# An antibody Fv against a pentapeptide repeat protein

The target is a pentapeptide repeat-containing protein from Hyphomicrobiales, possibly just one domain of it.

Target sequence: MAPFFLGNTFLPAFREANLEGADFSHCNVKTSDFSRANLALATFFGSAIDAAVFDGADLTGTIFEGASAFGYVFGKGELPPR

Starting antibody, heavy and light variable domains: VH: QVQLQESGPGLVKPSETLSLTCTVSGGSAKRTYYLWGWIRQPPGKGLEWIGSITKSGSPNYNPSLKSRVTISVDTSKNQFSLKMNSMTAADTAVYYCARIEVIFPRGLRKPALKFIDYWGQGTLVTVSS VL: QSALTQPPSVSGAPGQRVAISCTGSSANIGNSEGIHWYQQLPRTAPKLLIYGGNKRASGVPDRFSGSQSGTSASLVITGLQPEDEADYFCQSVDDSNNVLVFGTGTKVTVL

Modelled complex:
């Protein structure tokens, strides 16, 4: 699968953003800053999350199954370190 | 404390498929990321990583072996397995299953540490000519 | 898969200090967050000694220590004891291929 290169930026809009239910499936969000964002019920299924920041984010019900960081692929119910 | 035990035939004919199973007992479910892996060691020689798999079934293989290796997991049986096709005498080795611990010491900011915290006992597989 | 280079053997008398080097290329050690070390006693499986360059695994005596700088790592055994006679392997991760890379192995002989 060729990467669909759109999410490889730090955007201040993601910091503290309301992203409840957002669909980042199969997105490249490497290095994106989601600090203190509301990501409740969002999905990162199959996404690349290397160097993404989730400090203080609400990850209630957030899906990371299939997301990858540095060669580790997250399983069902696993959350990335914050 | 985790125990890993390899099982499978110790003798394989040339060109046939090796099939090994690793049974996992004990262990910690809390807050640690793991991969399940296979490593081999030819008699008197060094260690070669074959590949690994996540609990959810996402494998990763040594590129030099990828064309003939399949690793799978059966979480209902606490087992994971190795199949290696087209065996030759050069594949004679002790085969180890392993748990690979993954630590993100700086969260996602830096690459993870990946190391084997538990090894199986090892099983010798001989490929007879 | 490239191997990490270790000396084939080192030796020391009981009570002495021995050091085992582990040298890679910039492609495999330079991208690693840490070098890990395993002890393999005769006719046994390897066992984790050191991870992350300098952290001892549970139950490992403090006479085993690790350090890392640049493209090199070192395992030091102080107060060498007869039961330390074993093969020692370093290990890194080659992030470009996401593979574990082992050192060539060092046999420690206690004189």

The site combines strand residues A69 and Y72–F74 with loop residues I49–D55, F70, G71, G75 and E78–R82. Antibody residues are marked heavy or light and numbered sequentially along each chain; unmarked residues belong to the target. All structures and binding effects here are computed, not measured.

Each round modifies the reference, meaning the best design so far, and is compared with it.

## Around the target's F74 and P81

Q: Is heavy L108F, in CDR-H3, predicted to bind more strongly or more weakly than the reference?

A: Neither; it is about on par. The leucine rests against I49, F54, P80 and P81 and makes a backbone hydrogen bond with A51. Phenylalanine keeps these and also packs against A51, A69 and F74, while heavy R109 reaches V53. Leucine may already cover this hydrophobic patch adequately, and it stays.

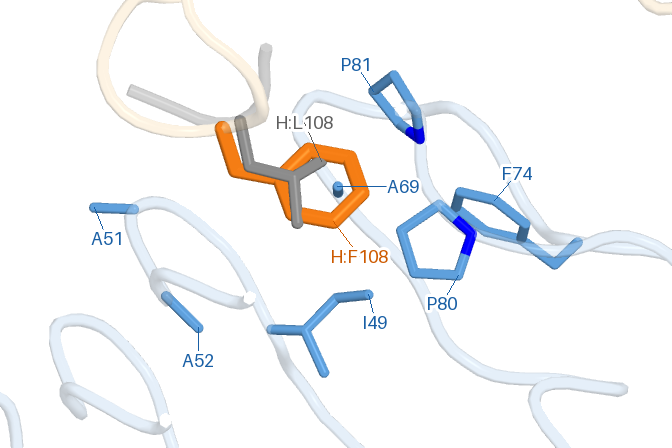
Heavy L108F near I49, A51, F74, P80 and P81, with the old side chain gray, the new one orange and target residues blue. In every panel, a dashed line is a polar contact in that particular model; the description keeps to bonds found in a majority of the models.

Q: What would you expect heavy Y33W, in CDR-H1, to do to binding?

A: Probably nothing. Tyrosine lies against Y72, F74 and P81 and hydrogen-bonds to the L79 backbone. Tryptophan does the same and adds P80, while heavy K55 settles against E78. Either large polar aromatic seems to serve, and tyrosine is kept.

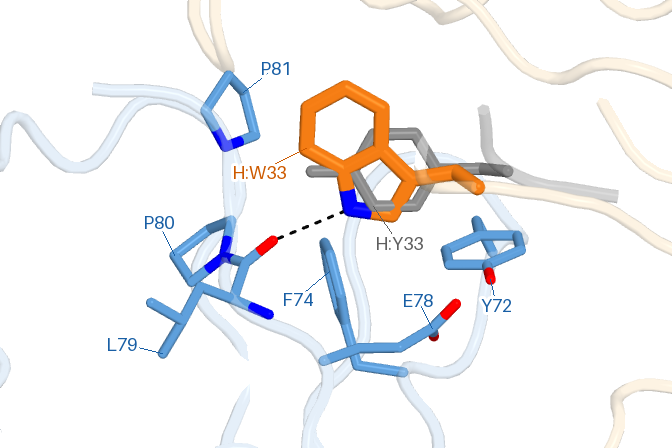
Heavy Y33W with Y72, F74 and E78–P81.

## The target's D55, G71 and Y72

Q: Should I prioritize heavy R109K + light N98D?

A: There is no particular reason to; predicted binding is about unchanged. In CDR-H3, the arginine's salt bridge with D55 gives way to a lysine that only grazes A51. In CDR-L3, aspartate loses the asparagine's packing and hydrogen bond to the G71 backbone. These contacts may be dispensable, though the pairing hides individual effects. Neither substitution is kept.

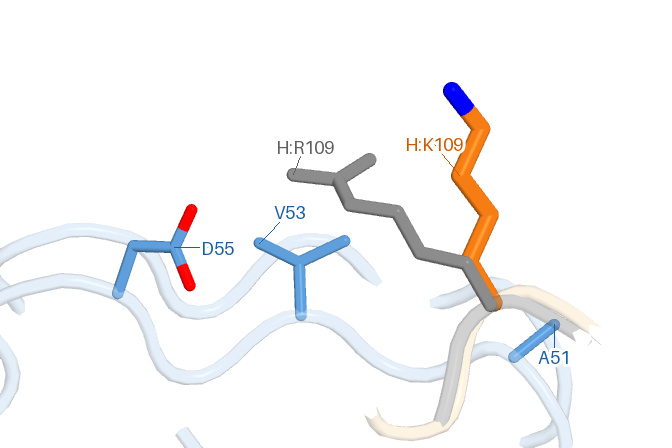
Heavy R109K with A51, V53 and D55.

Q: Is heavy Y33S a stronger or weaker binder in the model?

A: Much weaker, so it is discarded. No reliable pose emerges, leaving the new contacts unknown. Serine is probably too small to bridge Y72, F74, P81 and the L79 backbone as both aromatics do.

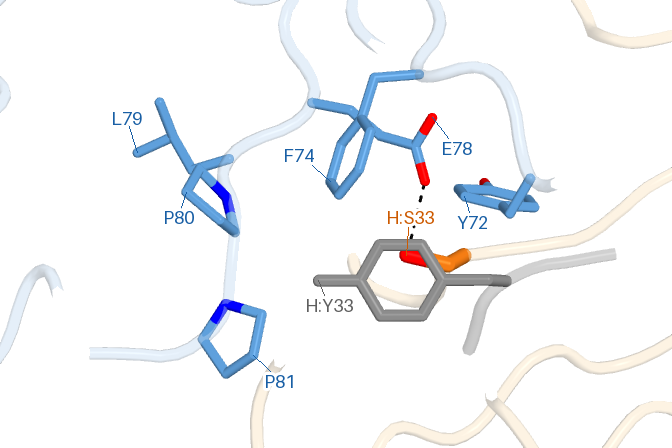
Heavy Y33S with Y72, F74 and E78–P81.

Q: What effect would you expect from light N98H?

A: It probably strengthens binding. Asparagine engages only G71. Histidine lies against both F70 and G71 and hydrogen-bonds to the F70 backbone instead, while heavy T54 gains contact with Y72. A ring that can also donate a hydrogen bond plausibly suits this exposed loop. This becomes the reference.

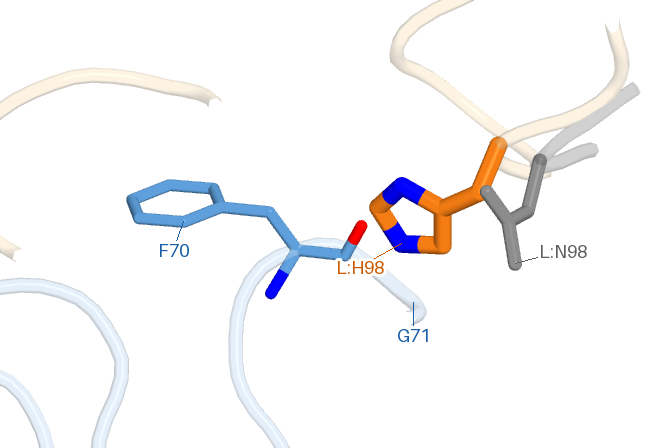
Light N98H with F70 and G71.

## CDR-H3 and its CDR-H1 neighbour

Q: Does heavy G107S deserve priority?

A: Yes; predicted binding rises. Glycine only brushes P81, whereas serine hydrogen-bonds to its backbone. A small polar side chain appears to supply a partner for that carbonyl without crowding it. Serine joins the reference.

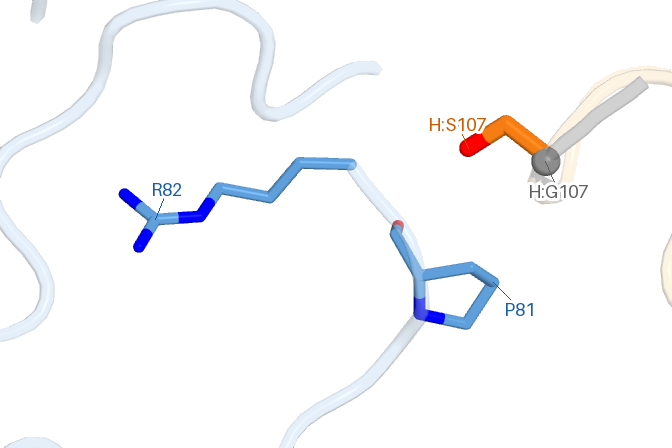
Heavy G107S with P81 and R82.

Q: Is heavy K110I + heavy A112P expected to bind more strongly or more weakly?

A: More strongly, and both are carried forward. Both old residues skim F70. Isoleucine does no more, but proline packs against the ring; heavy T54 loses its Y72 contact. Proline often sits well on aromatics and may stiffen the loop, but neither substitution can be credited alone.

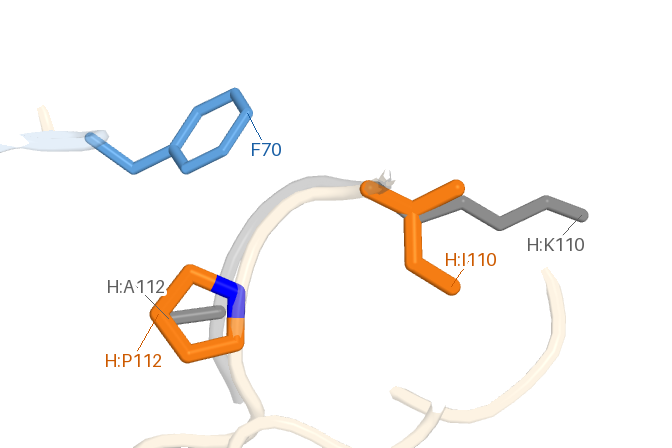
Heavy K110I + heavy A112P with F70.

Q: What is heavy S107P likely to do to binding?

A: It is predicted to weaken it sharply. Proline cannot donate serine's hydrogen bond to P81 and meets V53 instead, while heavy L108 loses F54 and P80. Glycine also lacks that bond, so proline's rigid backbone probably adds harm by displacing its neighbour. Serine stays.

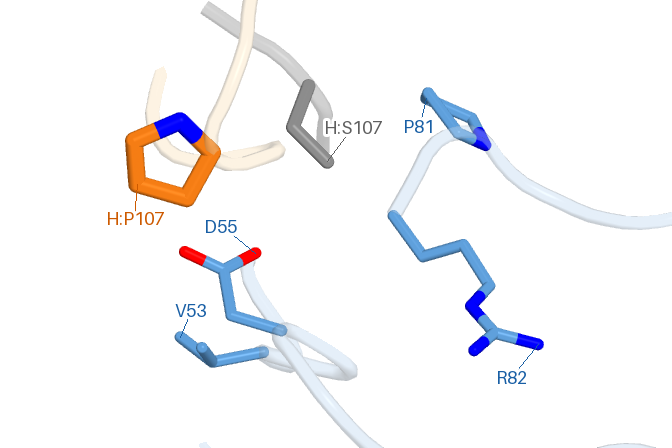
Heavy S107P with V53, D55, P81 and R82.

Q: Is heavy Y34L + heavy L108Y worth prioritizing?

A: No; modelled binding falls steeply, and the pair is dropped. Heavy position 34, in CDR-H1, hardly reaches Y72 with either residue. Heavy Y108 lies on A51 and V53, giving up leucine's hydrophobic patch and backbone bond. Heavy S107 loses its P81 bond, though heavy F104 gains A69. Since phenylalanine fits, the patch may reject tyrosine's hydroxyl, but heavy Y34L could also be responsible.

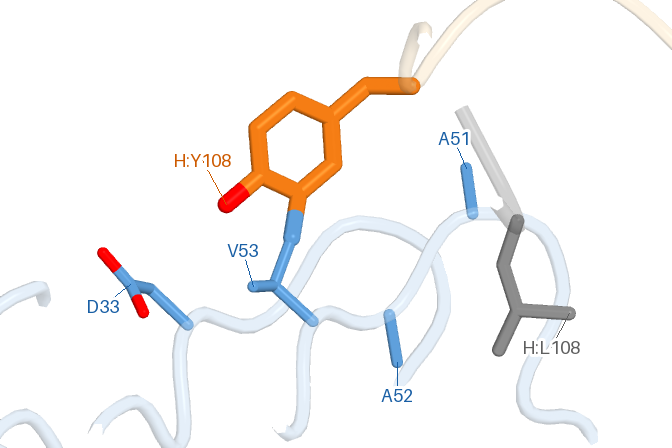
Heavy L108Y with target D33 and A51–V53, the old binder overlaid on the new pose.

Q: Does heavy R109Y come out stronger or weaker in the prediction?

A: Weaker, so arginine remains. In this reference it both leans on V53 and pairs with D55. Tyrosine keeps only V53, and heavy L108 slips off P80. The earlier lysine variant lost the salt bridge without evident cost, so the missing positive charge or the disturbed neighbour may matter more than that bond.

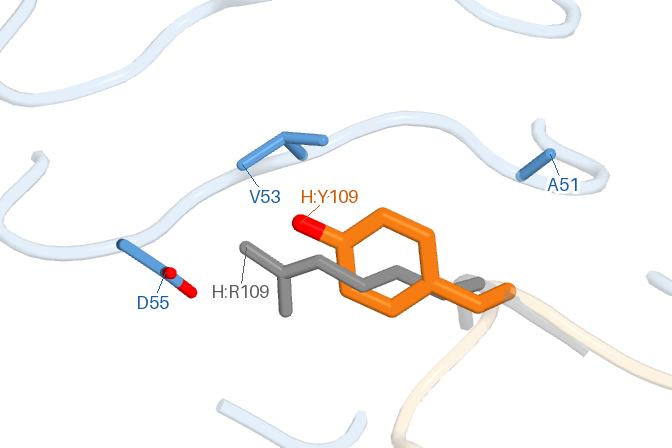
Heavy R109Y with A51, V53 and D55.

Q: Would you expect heavy I110V to affect binding?

A: Probably not. Both branched side chains sit at the fringe of F70, so removing one carbon seems to sacrifice little. Isoleucine is retained.

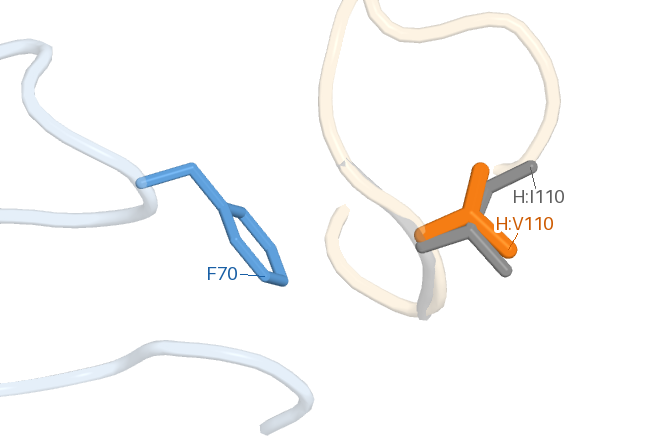
Heavy I110V with F70.

## Around the target's Y72 and E78

Q: Should heavy V102S, in CDR-H3, be a priority?

A: No; predicted binding drops greatly. Valine presses against Y72, which serine scarcely reaches, and a new contact between heavy S107 and R82 does not compensate. The target's ring seems to need a nonpolar partner here, so valine stays.

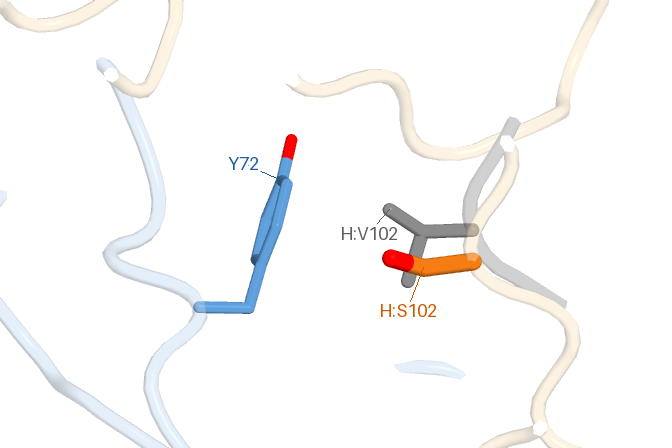
Heavy V102S with Y72.

Q: Is heavy K55R, in CDR-H2, modelled as stronger or weaker?

A: Neither. Lysine and arginine both form a salt bridge with E78, which apparently accepts either positive side chain. The reference keeps lysine.

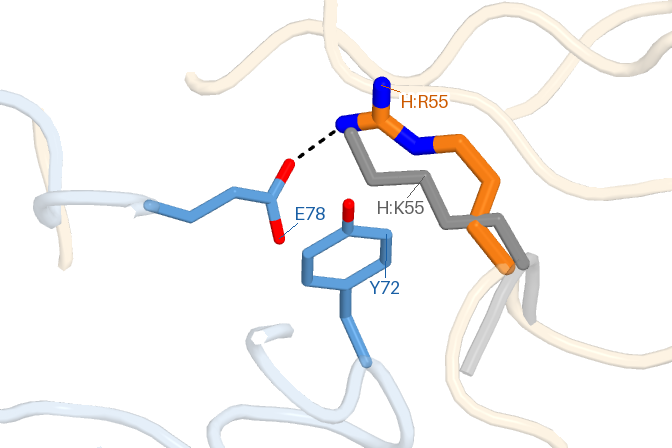
Heavy K55R with Y72 and E78.

## Around the target's F70

Q: How would you expect light H98V to change binding?

A: Probably very little. Valine loses histidine's hydrogen bond and packing, retaining only a glancing contact with G71. However, heavy N60 now bonds to the G71 backbone and light N97 meets F70. These neighbours may compensate, suggesting that histidine is one of several ways to engage this loop. It stays in the reference.

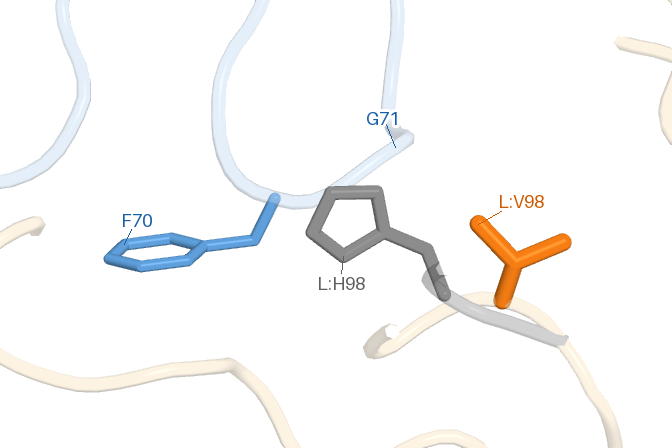
Light H98V with F70 and G71.

Q: Should I put heavy P112R high on my list?

A: No; predicted binding is far weaker, and proline is kept. Proline rests on F70, while the arginine variant yields no trustworthy pose. Alanine is accommodated here earlier, so arginine's bulk or charge may be the problem, beyond the loss of proline.

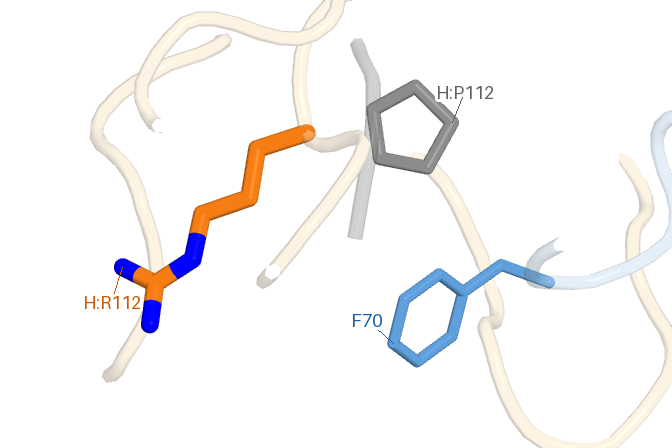
Heavy P112R with F70.

Q: Is heavy P111D predicted to be a stronger or weaker binder?

A: Weaker, and it is set aside. Both residues pack against F70, so the contacts do not explain the decline. Aspartate may loosen the loop or put an unfavorable charge beside the ring.

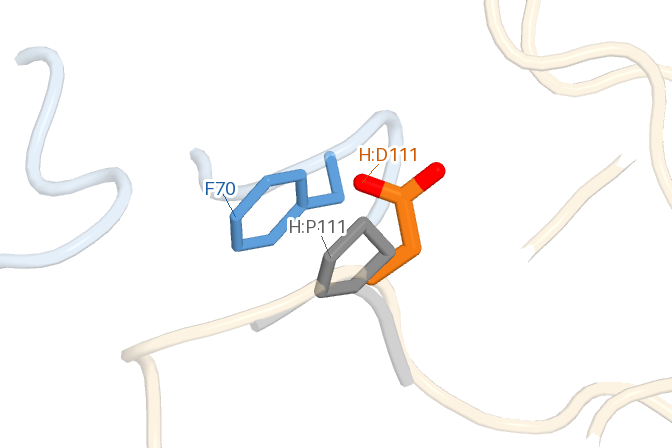
Heavy P111D with F70.

## The whole interface

The best design carries heavy G107S + heavy K110I + heavy A112P + light N98H. It is predicted to bind far better than the starting antibody, with a confidently modelled interface.

Final sequence: VH: QVQLQESGPGLVKPSETLSLTCTVSGGSAKRTYYLWGWIRQPPGKGLEWIGSITKSGSPNYNPSLKSRVTISVDTSKNQFSLKMNSMTAADTAVYYCARIEVIFPRSLRIPPLKFIDYWGQGTLVTVSS VL: QSALTQPPSVSGAPGQRVAISCTGSSANIGNSEGIHWYQQLPRTAPKLLIYGGNKRASGVPDRFSGSQSGTSASLVITGLQPEDEADYFCQSVDDSNHVLVFGTGTKVTVL

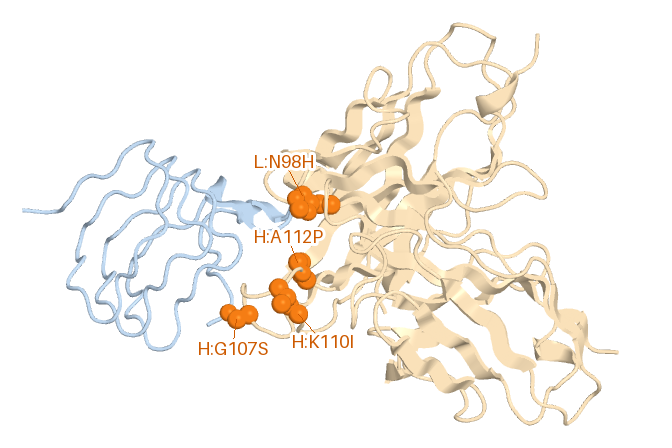
The final complex, with the target pale blue, the antibody pale orange and side chains that differ from the start as orange spheres.

## What this target wants

Around Y72, F74 and P81, the predictions favor a large aromatic at heavy 33, either tyrosine or tryptophan, and nonpolar valine at heavy 102. Heavy L35 and heavy F104 also contact this surface, though neither is varied. The patch of I49, F54, P80 and P81 takes leucine or phenylalanine at heavy 108, with serine at heavy 107 bonding to the P81 backbone.

At F70, the predictions favor prolines at heavy 111 and 112. Light 98 accepts histidine or valine, and heavy 110 isoleucine or valine. Near the acidic residues, lysine or arginine at heavy 55 suits E78, and arginine is preferred to tyrosine at heavy 109, beside D55.

The predictions argue against serine at heavy 33 or 102, proline at heavy 107, aspartate at heavy 111, arginine at heavy 112, and the combination heavy Y34L + heavy L108Y. Enlarging a side chain that already fits can add contacts without improving predicted binding.